# Minibinder edits against a C1q domain-containing protein

The target was a C1q domain-containing protein from *Cyprinodon variegatus*.

Target sequence: TVDPLSACSGELKLAFSAAFSQNGAFGPFDTEVTLKFSEIFSNIGTAYNPSTGIFTAPVRGTYYFRLTVLELRANHTVGVYLYHNSDLILGAFQHSDGLHESTSNAAVLQLEQGDEVFMNLGTGFSLYNDGNNYCTFSGFLLFSM

Starting binder sequence: MKVLKLGKEGLYLIYDEDYDPEDIYVSKTPEPPEEEDREEYRELARDYVLELSRASGVSPDEVLERLLAVLRQ

A model of the two together, with the target as the first chain:
Amino acid sequence: TVDPLSACSGELKLAFSAAFSQNGAFGPFDTEVTLKFSEIFSNIGTAYNPSTGIFTAPVRGTYYFRLTVLELRANHTVGVYLYHNSDLILGAFQHSDGLHESTSNAAVLQLEQGDEVFMNLGTGFSLYNDGNNYCTFSGFLLFSM
Amino acid sequence: MKVLKLGKEGLYLIYDEDYDPEDIYVSKTPEPPEEEDREEYRELARDYVLELSRASGVSPDEVLERLLAVLRQ
């Protein structure tokens, strides 16, 4: 199949793909916490900052974002939110009964230069990771505008 | 069927490969389109593709191809 980045050949290439790297249970917390996806698979154009967990649009355009998260501990719920600046765009939630179940979501966003996109773990929710990179955050530029 | 959120405006991209594997729909709800609504959703999708084409300088056919590529994943 066609790699989405290949479909953008001949244009500005901006893409990242990263996994959450802390092992074990993460959360729950009594406040929202911005997730830092520090296991970098790619960061073409260096628009994703793994130290802050924030993607910053270097150009005006239409962008695609995808997230996947997991909890596997019985009676825990993973819940994450995707933000564009201060705007909540979407969430992904999964209650775990002790099985390896993940939840994913995706969005297409029109961004201005300097706009920020990031994922927060919701208050009272948790996620789980080990060396299998269950929790990922990815995105890329579809069209500069 | 795949459904993607379009920004914060309450619109959704819909791909239904069982109905038409080469086209997309834009809807005001995330629910599967009823048969009587499909033409309206196709027209909304055409408008969206043309707006992206105008704003980006990429042809409408190429815009559709790139959107299908992310929806078919």

All structures and binding effects described here were computed, not measured.

## Trial 1: Leu6Thr and Val70Asp

In the starting design, which served as the first reference, Leu6 of the first strand contacted target Val108, and Val70 of the second helix lay against target Tyr64 and Phe140. Predicted affinity after Leu6Thr and Val70Asp stood far below that of the reference. No reliable complex was modelled. Both edits put polar groups against hydrophobic surface, and a charge beside two aromatic rings was plausibly costly, but their effects were not separated.

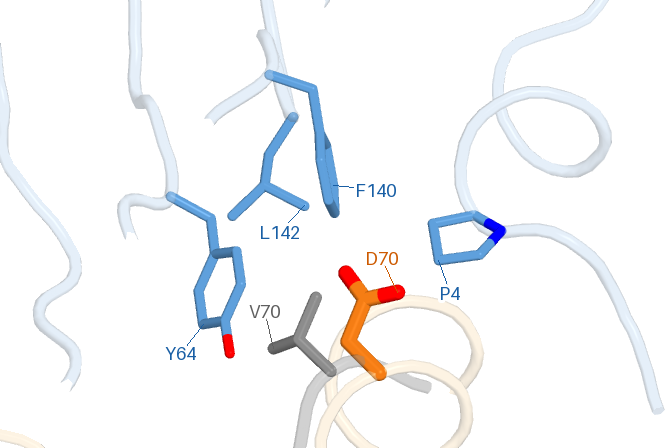
Val70Asp near target Tyr64 and Phe140, with the variant overlaid on the reference pose (old side chain gray, new one orange, target residues blue). Only one of the repeated predictions is pictured each time, with dashes for its possible hydrogen bonds; some don't hold up in repeat predictions, and the text doesn't count them.

## Trial 2: Glu62Pro and Val63Leu

Both edits fell in the binder's second helix, where Glu62 had no persistent target contact and Val63 touched target Phe143. The variant was expected to bind much more weakly than the reference. Its placement on the target was uncertain. Proline may have disturbed the helix, or leucine may have fitted poorly against Phe143.

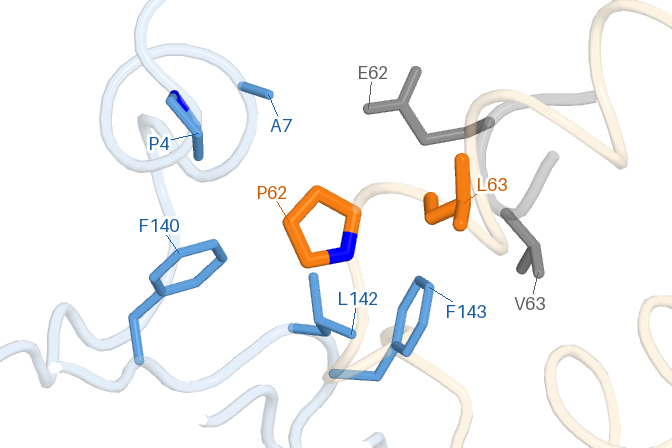
Glu62Pro and Val63Leu near target Phe140, Leu142 and Phe143, with the variant superimposed on the reference pose.

## Trial 3: Val63Leu

Val63Leu alone lengthened the binder side chain that met target Phe143. The edit amounted to a large downgrade in predicted binding. Again no dependable pose emerged, so the proline had not been needed for the previous loss. The site probably accommodated compact valine but not the longer reach of leucine.

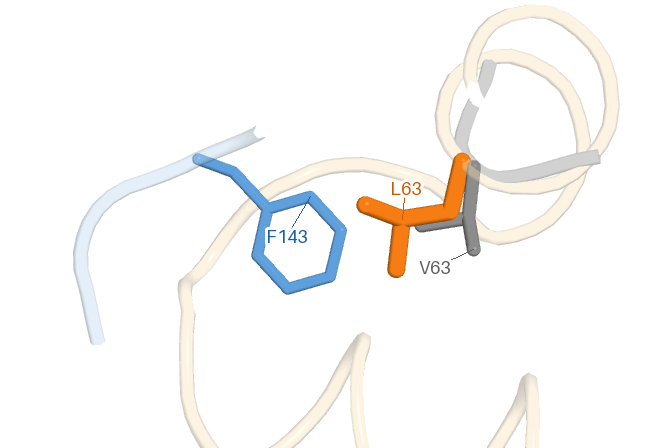
Val63Leu beside target Phe143.

## Trial 4: Lys8Tyr and Leu52Phe

Lys8, in the loop after the binder's first strand, formed a salt bridge with target Asp87, while Leu52 of the first helix rested against target Phe143 and Met145. In terms of computed binding, Lys8Tyr with Leu52Phe was a long step backward from the reference. The variant could not be placed with confidence. Tyrosine removed the charge pairing and phenylalanine may have crowded the hydrophobic contact, though neither was tested alone.

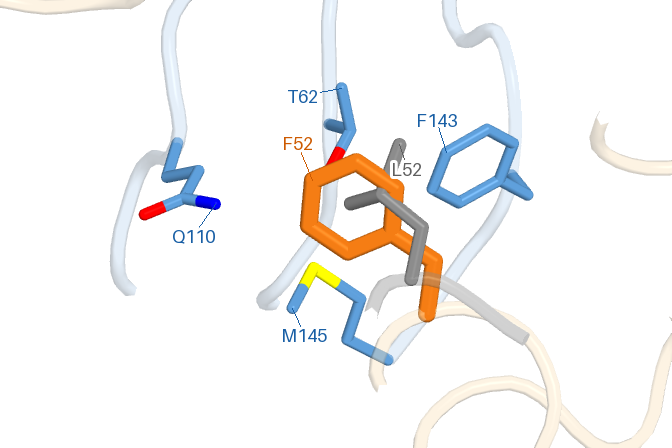
Leu52Phe among target Thr62, Gln110, Phe143 and Met145.

## Trial 5: Leu13Arg

Leu13, in the binder's second strand, only grazed target Val108. The Leu13Arg form was predicted to grip the target far less tightly than the reference. No well-defined complex resulted. The loss of so light a contact hardly explained this; arginine may have brought charge into a nonpolar region or destabilized the binder's own core.

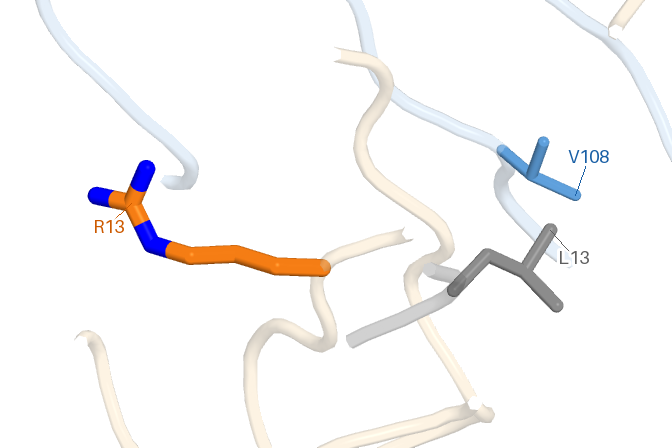
Leu13Arg near target Val108, with the variant overlaid on the reference pose.

## Trial 6: Leu4Ile

Leu4, in the binder's first strand, lay against target Tyr64 and Ala106. Predicted affinity after Leu4Ile stood above that of the reference. Isoleucine kept both contacts and also reached target Ala107. Its β-branched side chain favors strand geometry and probably fitted this surface better at the same volume. The variant became the reference.

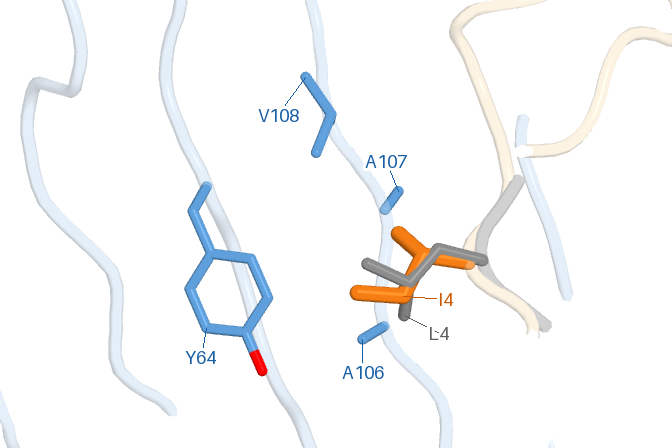
Leu4Ile with target Tyr64, Ala106, Ala107 and Val108.

## Trial 7: Gly7Lys and Lys8Leu

In the binder's loop, Gly7 made a backbone hydrogen bond with target Val108, and Lys8 paired with target Asp87. The Gly7Lys and Lys8Leu variant was expected to show much weaker binding than the reference. Lys7 kept the hydrogen bond and touched target Ile89, whereas Leu8 had no lasting contact. The loop may have needed the backbone freedom of glycine, but the pair did not isolate that effect from the change at position 8.

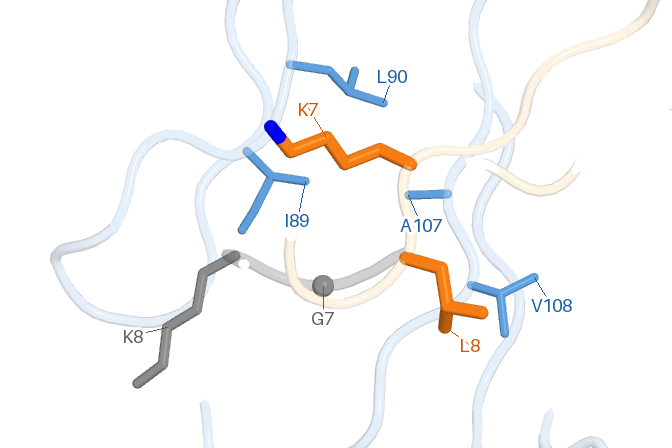
Gly7Lys and Lys8Leu near target Ile89, Leu90, Ala107 and Val108, with the reference binder overlaid on the new pose.

## Trial 8: Lys8Ser

Lys8Ser replaced the binder's charged partner for target Asp87 with a short polar side chain. The edit was roughly neutral for predicted binding, and the reference was retained. Ser8 merely brushed target Asp87 and Ile89. The salt bridge therefore seemed to contribute little, as is common for exposed ion pairs, and its loss alone was unlikely to explain trials 4 and 7.

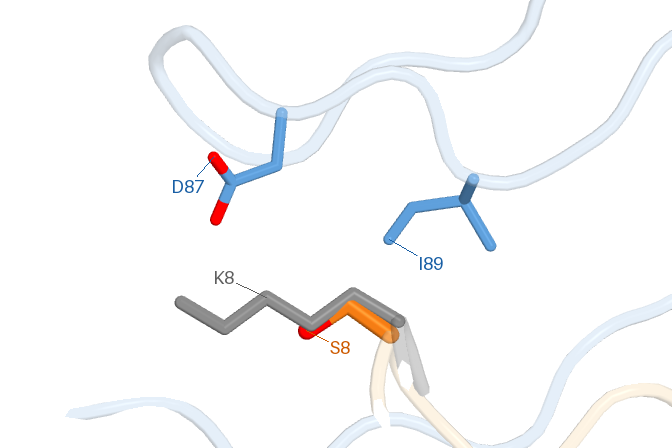
Lys8Ser beside target Asp87 and Ile89.

## Trial 9: Lys5Arg and Glu65Arg

Lys5, in the binder's first strand, made backbone-to-backbone hydrogen bonds with target Ala106 and Val108, bonded to the backbone of Ile89 and touched Ala107. Glu65 of the second helix had no regular target contact. In terms of computed binding, Lys5Arg with Glu65Arg was an improvement over the reference.

Arg5 preserved those interactions and added side-chain contact with target Ile89, while binder Leu13 settled against target Val108. Arg65 stayed clear of the target. The broad guanidinium group of Arg5 may have covered more surface while still donating a hydrogen bond, although an indirect contribution from Arg65 could not be excluded. Both edits were carried forward.

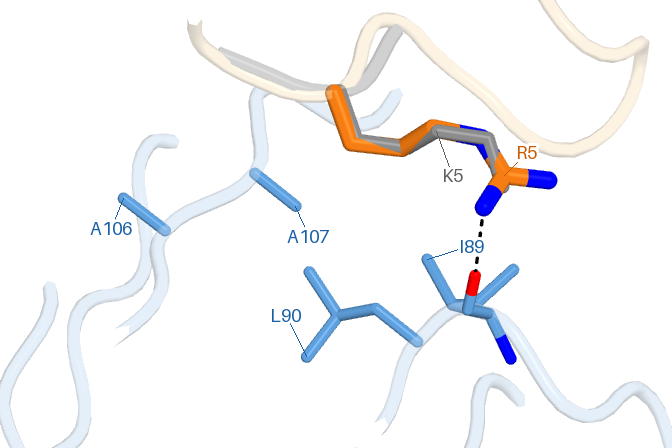
Lys5Arg with target Ile89, Leu90, Ala106 and Ala107.

## Trial 10: Leu6Met and Gln73Tyr

Binder Leu6 rested on target Val108, and the C-terminal Gln73 had no stable contact. The form carrying Leu6Met and Gln73Tyr was modelled as holding the target far less tightly than the reference. Met6 only skimmed Val108, and Tyr73 gained no partner. Looser packing by flexible methionine was the more apparent explanation, though it was not tested separately.

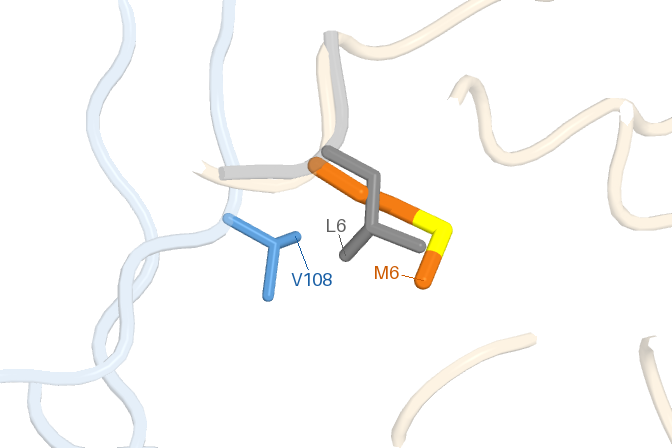
Leu6Met beside target Val108.

## Trial 11: Ile4Lys and Val70Leu

Binder Ile4 contacted target Tyr64 and Ala106, and binder Val70 met the same tyrosine along with Phe140. Predicted affinity after Ile4Lys and Val70Leu fell far below that of the reference. No trustworthy binding pose was obtained. A charge at position 4 or extra length at position 70 could each have disrupted the hydrophobic cluster around Tyr64.

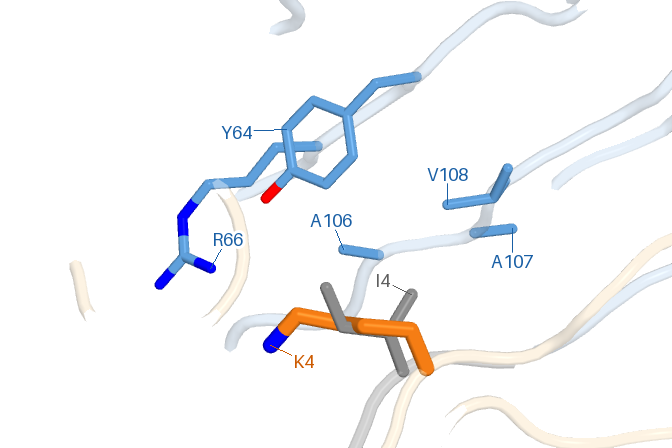
Ile4Lys among target Tyr64, Arg66, Ala106, Ala107 and Val108.

## Trial 12: Ile4Trp

Ile4Trp placed a large aromatic side chain where the binder's first strand met target Tyr64 and Ala106. The variant was expected to show far weaker binding than the reference. Its position on the target was unresolved. Hydrophobicity alone appeared insufficient here, probably because the indole ring exceeded a space that held leucine or isoleucine.

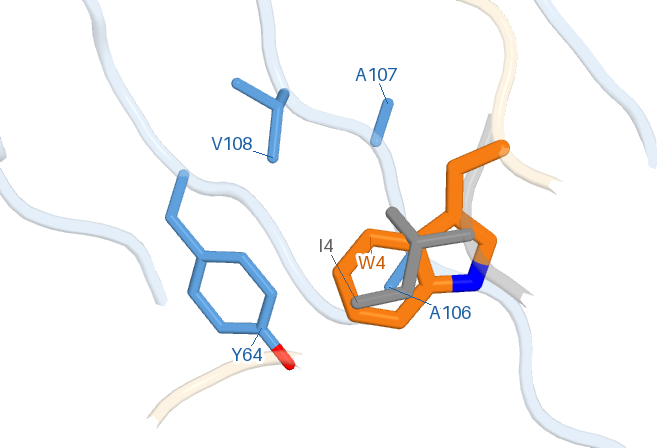
Ile4Trp with target Tyr64, Ala106, Ala107 and Val108.

## Trial 13: Arg5Leu and Leu6Lys

Binder Arg5 engaged target Ile89 and the strand from Ala106 to Val108, while Leu6 covered Val108. Arg5Leu with Leu6Lys represented a major downgrade in predicted binding. The modelled complex was unreliable. The edits reversed the strand's charged and hydrophobic positions, removing side-chain hydrogen bonding at one and presumably directing a charge toward Val108 at the other. Either could have been responsible.

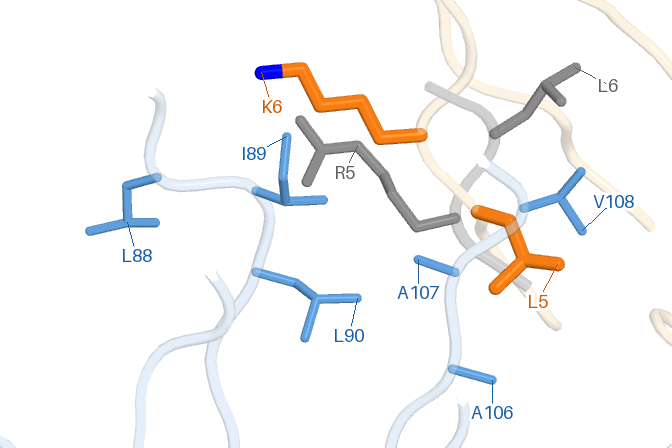
Arg5Leu and Leu6Lys near target Ile89, Ala106, Ala107 and Val108.

## Trial 14: Thr29Ser and Leu52Val

Thr29 lay in a binder loop without sustained target contact, and Leu52 of the first helix touched target Phe143 and Met145. In computed binding, Thr29Ser with Leu52Val was an advance on the reference. Val52 retained both partners and Ser29 acquired none, so the contacts did not explain the gain. The smaller valine may have let the helix sit more comfortably, but an effect of Ser29 remained possible. Both edits entered the reference.

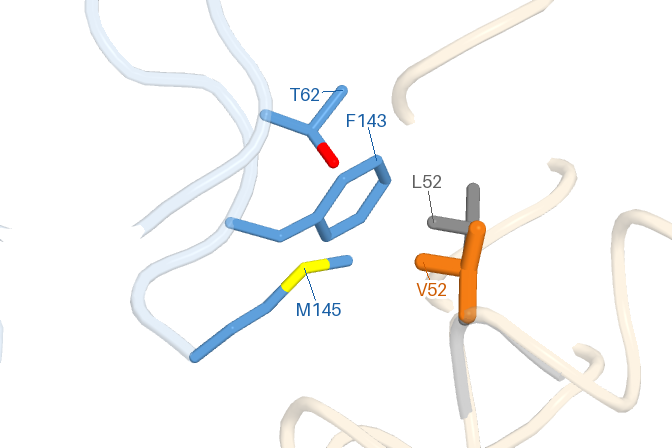
Leu52Val with target Thr62, Phe143 and Met145.

## Trial 15: Ala55Trp

Ala55, about one helical turn beyond binder Val52, contacted target Met145. The Ala55Trp form was predicted to grip the target less tightly than the reference. Trp55 still touched Met145, but Val52 no longer did. The bulky ring probably displaced an existing contact instead of extending the interface.

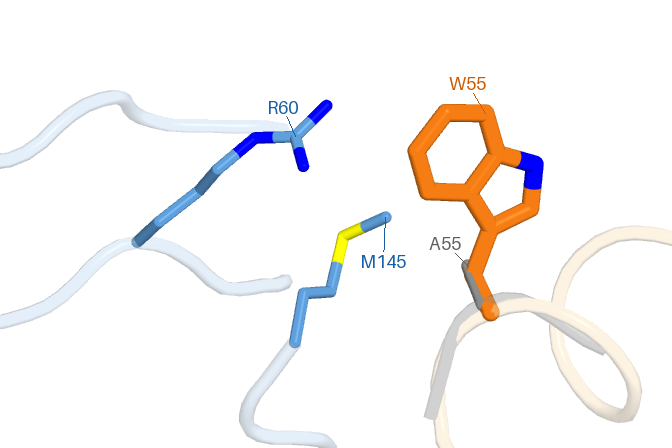
Ala55Trp near target Arg60 and Met145.

## Trial 16: Leu6Tyr and Lys8Arg

Binder Leu6 lay against target Val108, and Lys8 formed the salt bridge with target Asp87. Predicted affinity after Leu6Tyr and Lys8Arg stood far below that of the reference.

Both new residues kept those interactions, and binder Ile4 picked up target Ala107. However, binder Arg5 lost its side-chain packing with target Ile89 and Ala107 and its backbone hydrogen bond with Ala106. Because position 8 had tolerated serine and arginine preserved its charge, the likelier cause was bulky Tyr6 shifting the strand, though this was not isolated.

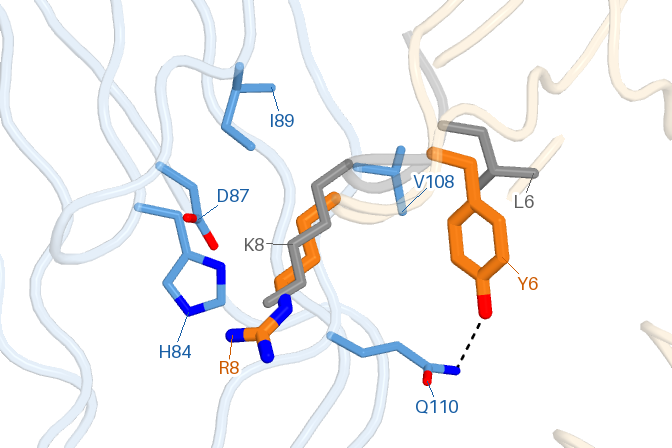
Leu6Tyr and Lys8Arg near target His84, Asp87, Ile89, Val108 and Gln110.

## Trial 17: Arg5Phe and Val52Ile

Binder Arg5 hydrogen-bonded with the target backbone at Ile89, Ala106 and Val108 and lay against Ile89 and Ala107. Binder Val52 contacted target Phe143 and Met145. The Arg5Phe and Val52Ile variant was expected to bind more weakly than the reference.

Phe5 touched target Ile89 and Leu90 but kept only the Val108 hydrogen bond, while Ile52 retained both partners. Binder Ile4 gained target Ala107, but the Lys8 salt bridge and the Leu13 contact with target Val108 disappeared. New hydrophobic contact at position 5 apparently did not offset the lost hydrogen bonds, although the larger Ile52 may also have contributed.

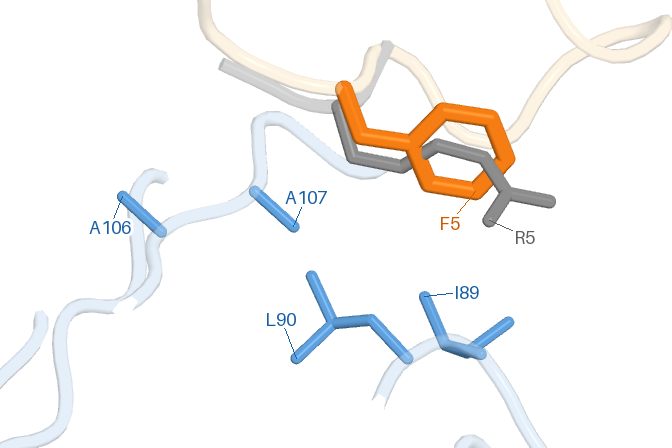
Arg5Phe with target Ile89, Leu90, Ala106 and Ala107.

## Final design

The best design came from trial 14 and carried Leu4Ile, Lys5Arg, Thr29Ser, Leu52Val and Glu65Arg. It was predicted to bind far better than the starting design, with a confidently modelled interface.

Final binder sequence: MKVIRLGKEGLYLIYDEDYDPEDIYVSKSPEPPEEEDREEYRELARDYVLEVSRASGVSPDEVLRRLLAVLRQ

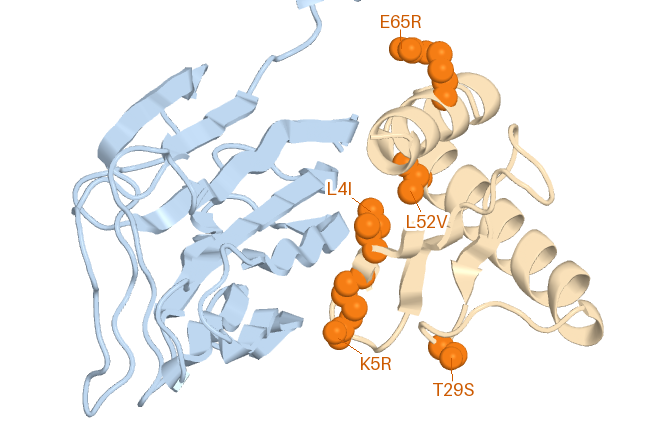
The final complex, with the target in pale blue, the binder in pale orange and side chains that differ from the start as orange spheres.

## What the predictions favored

The predictions favored a binder strand paired with target Ala106 to Val108 through the backbones of binder residues 5 and 7. Position 4 needed a medium aliphatic side chain against target Tyr64 and Ala106, with isoleucine preferred to leucine and tryptophan disfavored. Position 5 suited a long hydrogen-bond donor, such as arginine, that could reach the backbone of target Ile89. Leucines at positions 6 and 13 covered target Val108 and were best retained, as was Gly7, although positions 6 and 7 were only edited alongside others. The salt bridge from position 8 to target Asp87 appeared dispensable.

On the binder's helices, the predictions favored compact hydrophobic residues: Val52 and Ala55 at target Met145, Val52 and Val63 at Phe143, and Val70 at Tyr64 and Phe140. Binder Leu67 and Arg66 also contacted target Phe143, and Arg66 added a salt bridge with target Glu11 and a hydrogen bond to the Leu142 backbone; neither position was varied. The main things to avoid were charge at the hydrophobic contacts, large aromatic replacements there, and even one extra carbon at position 63.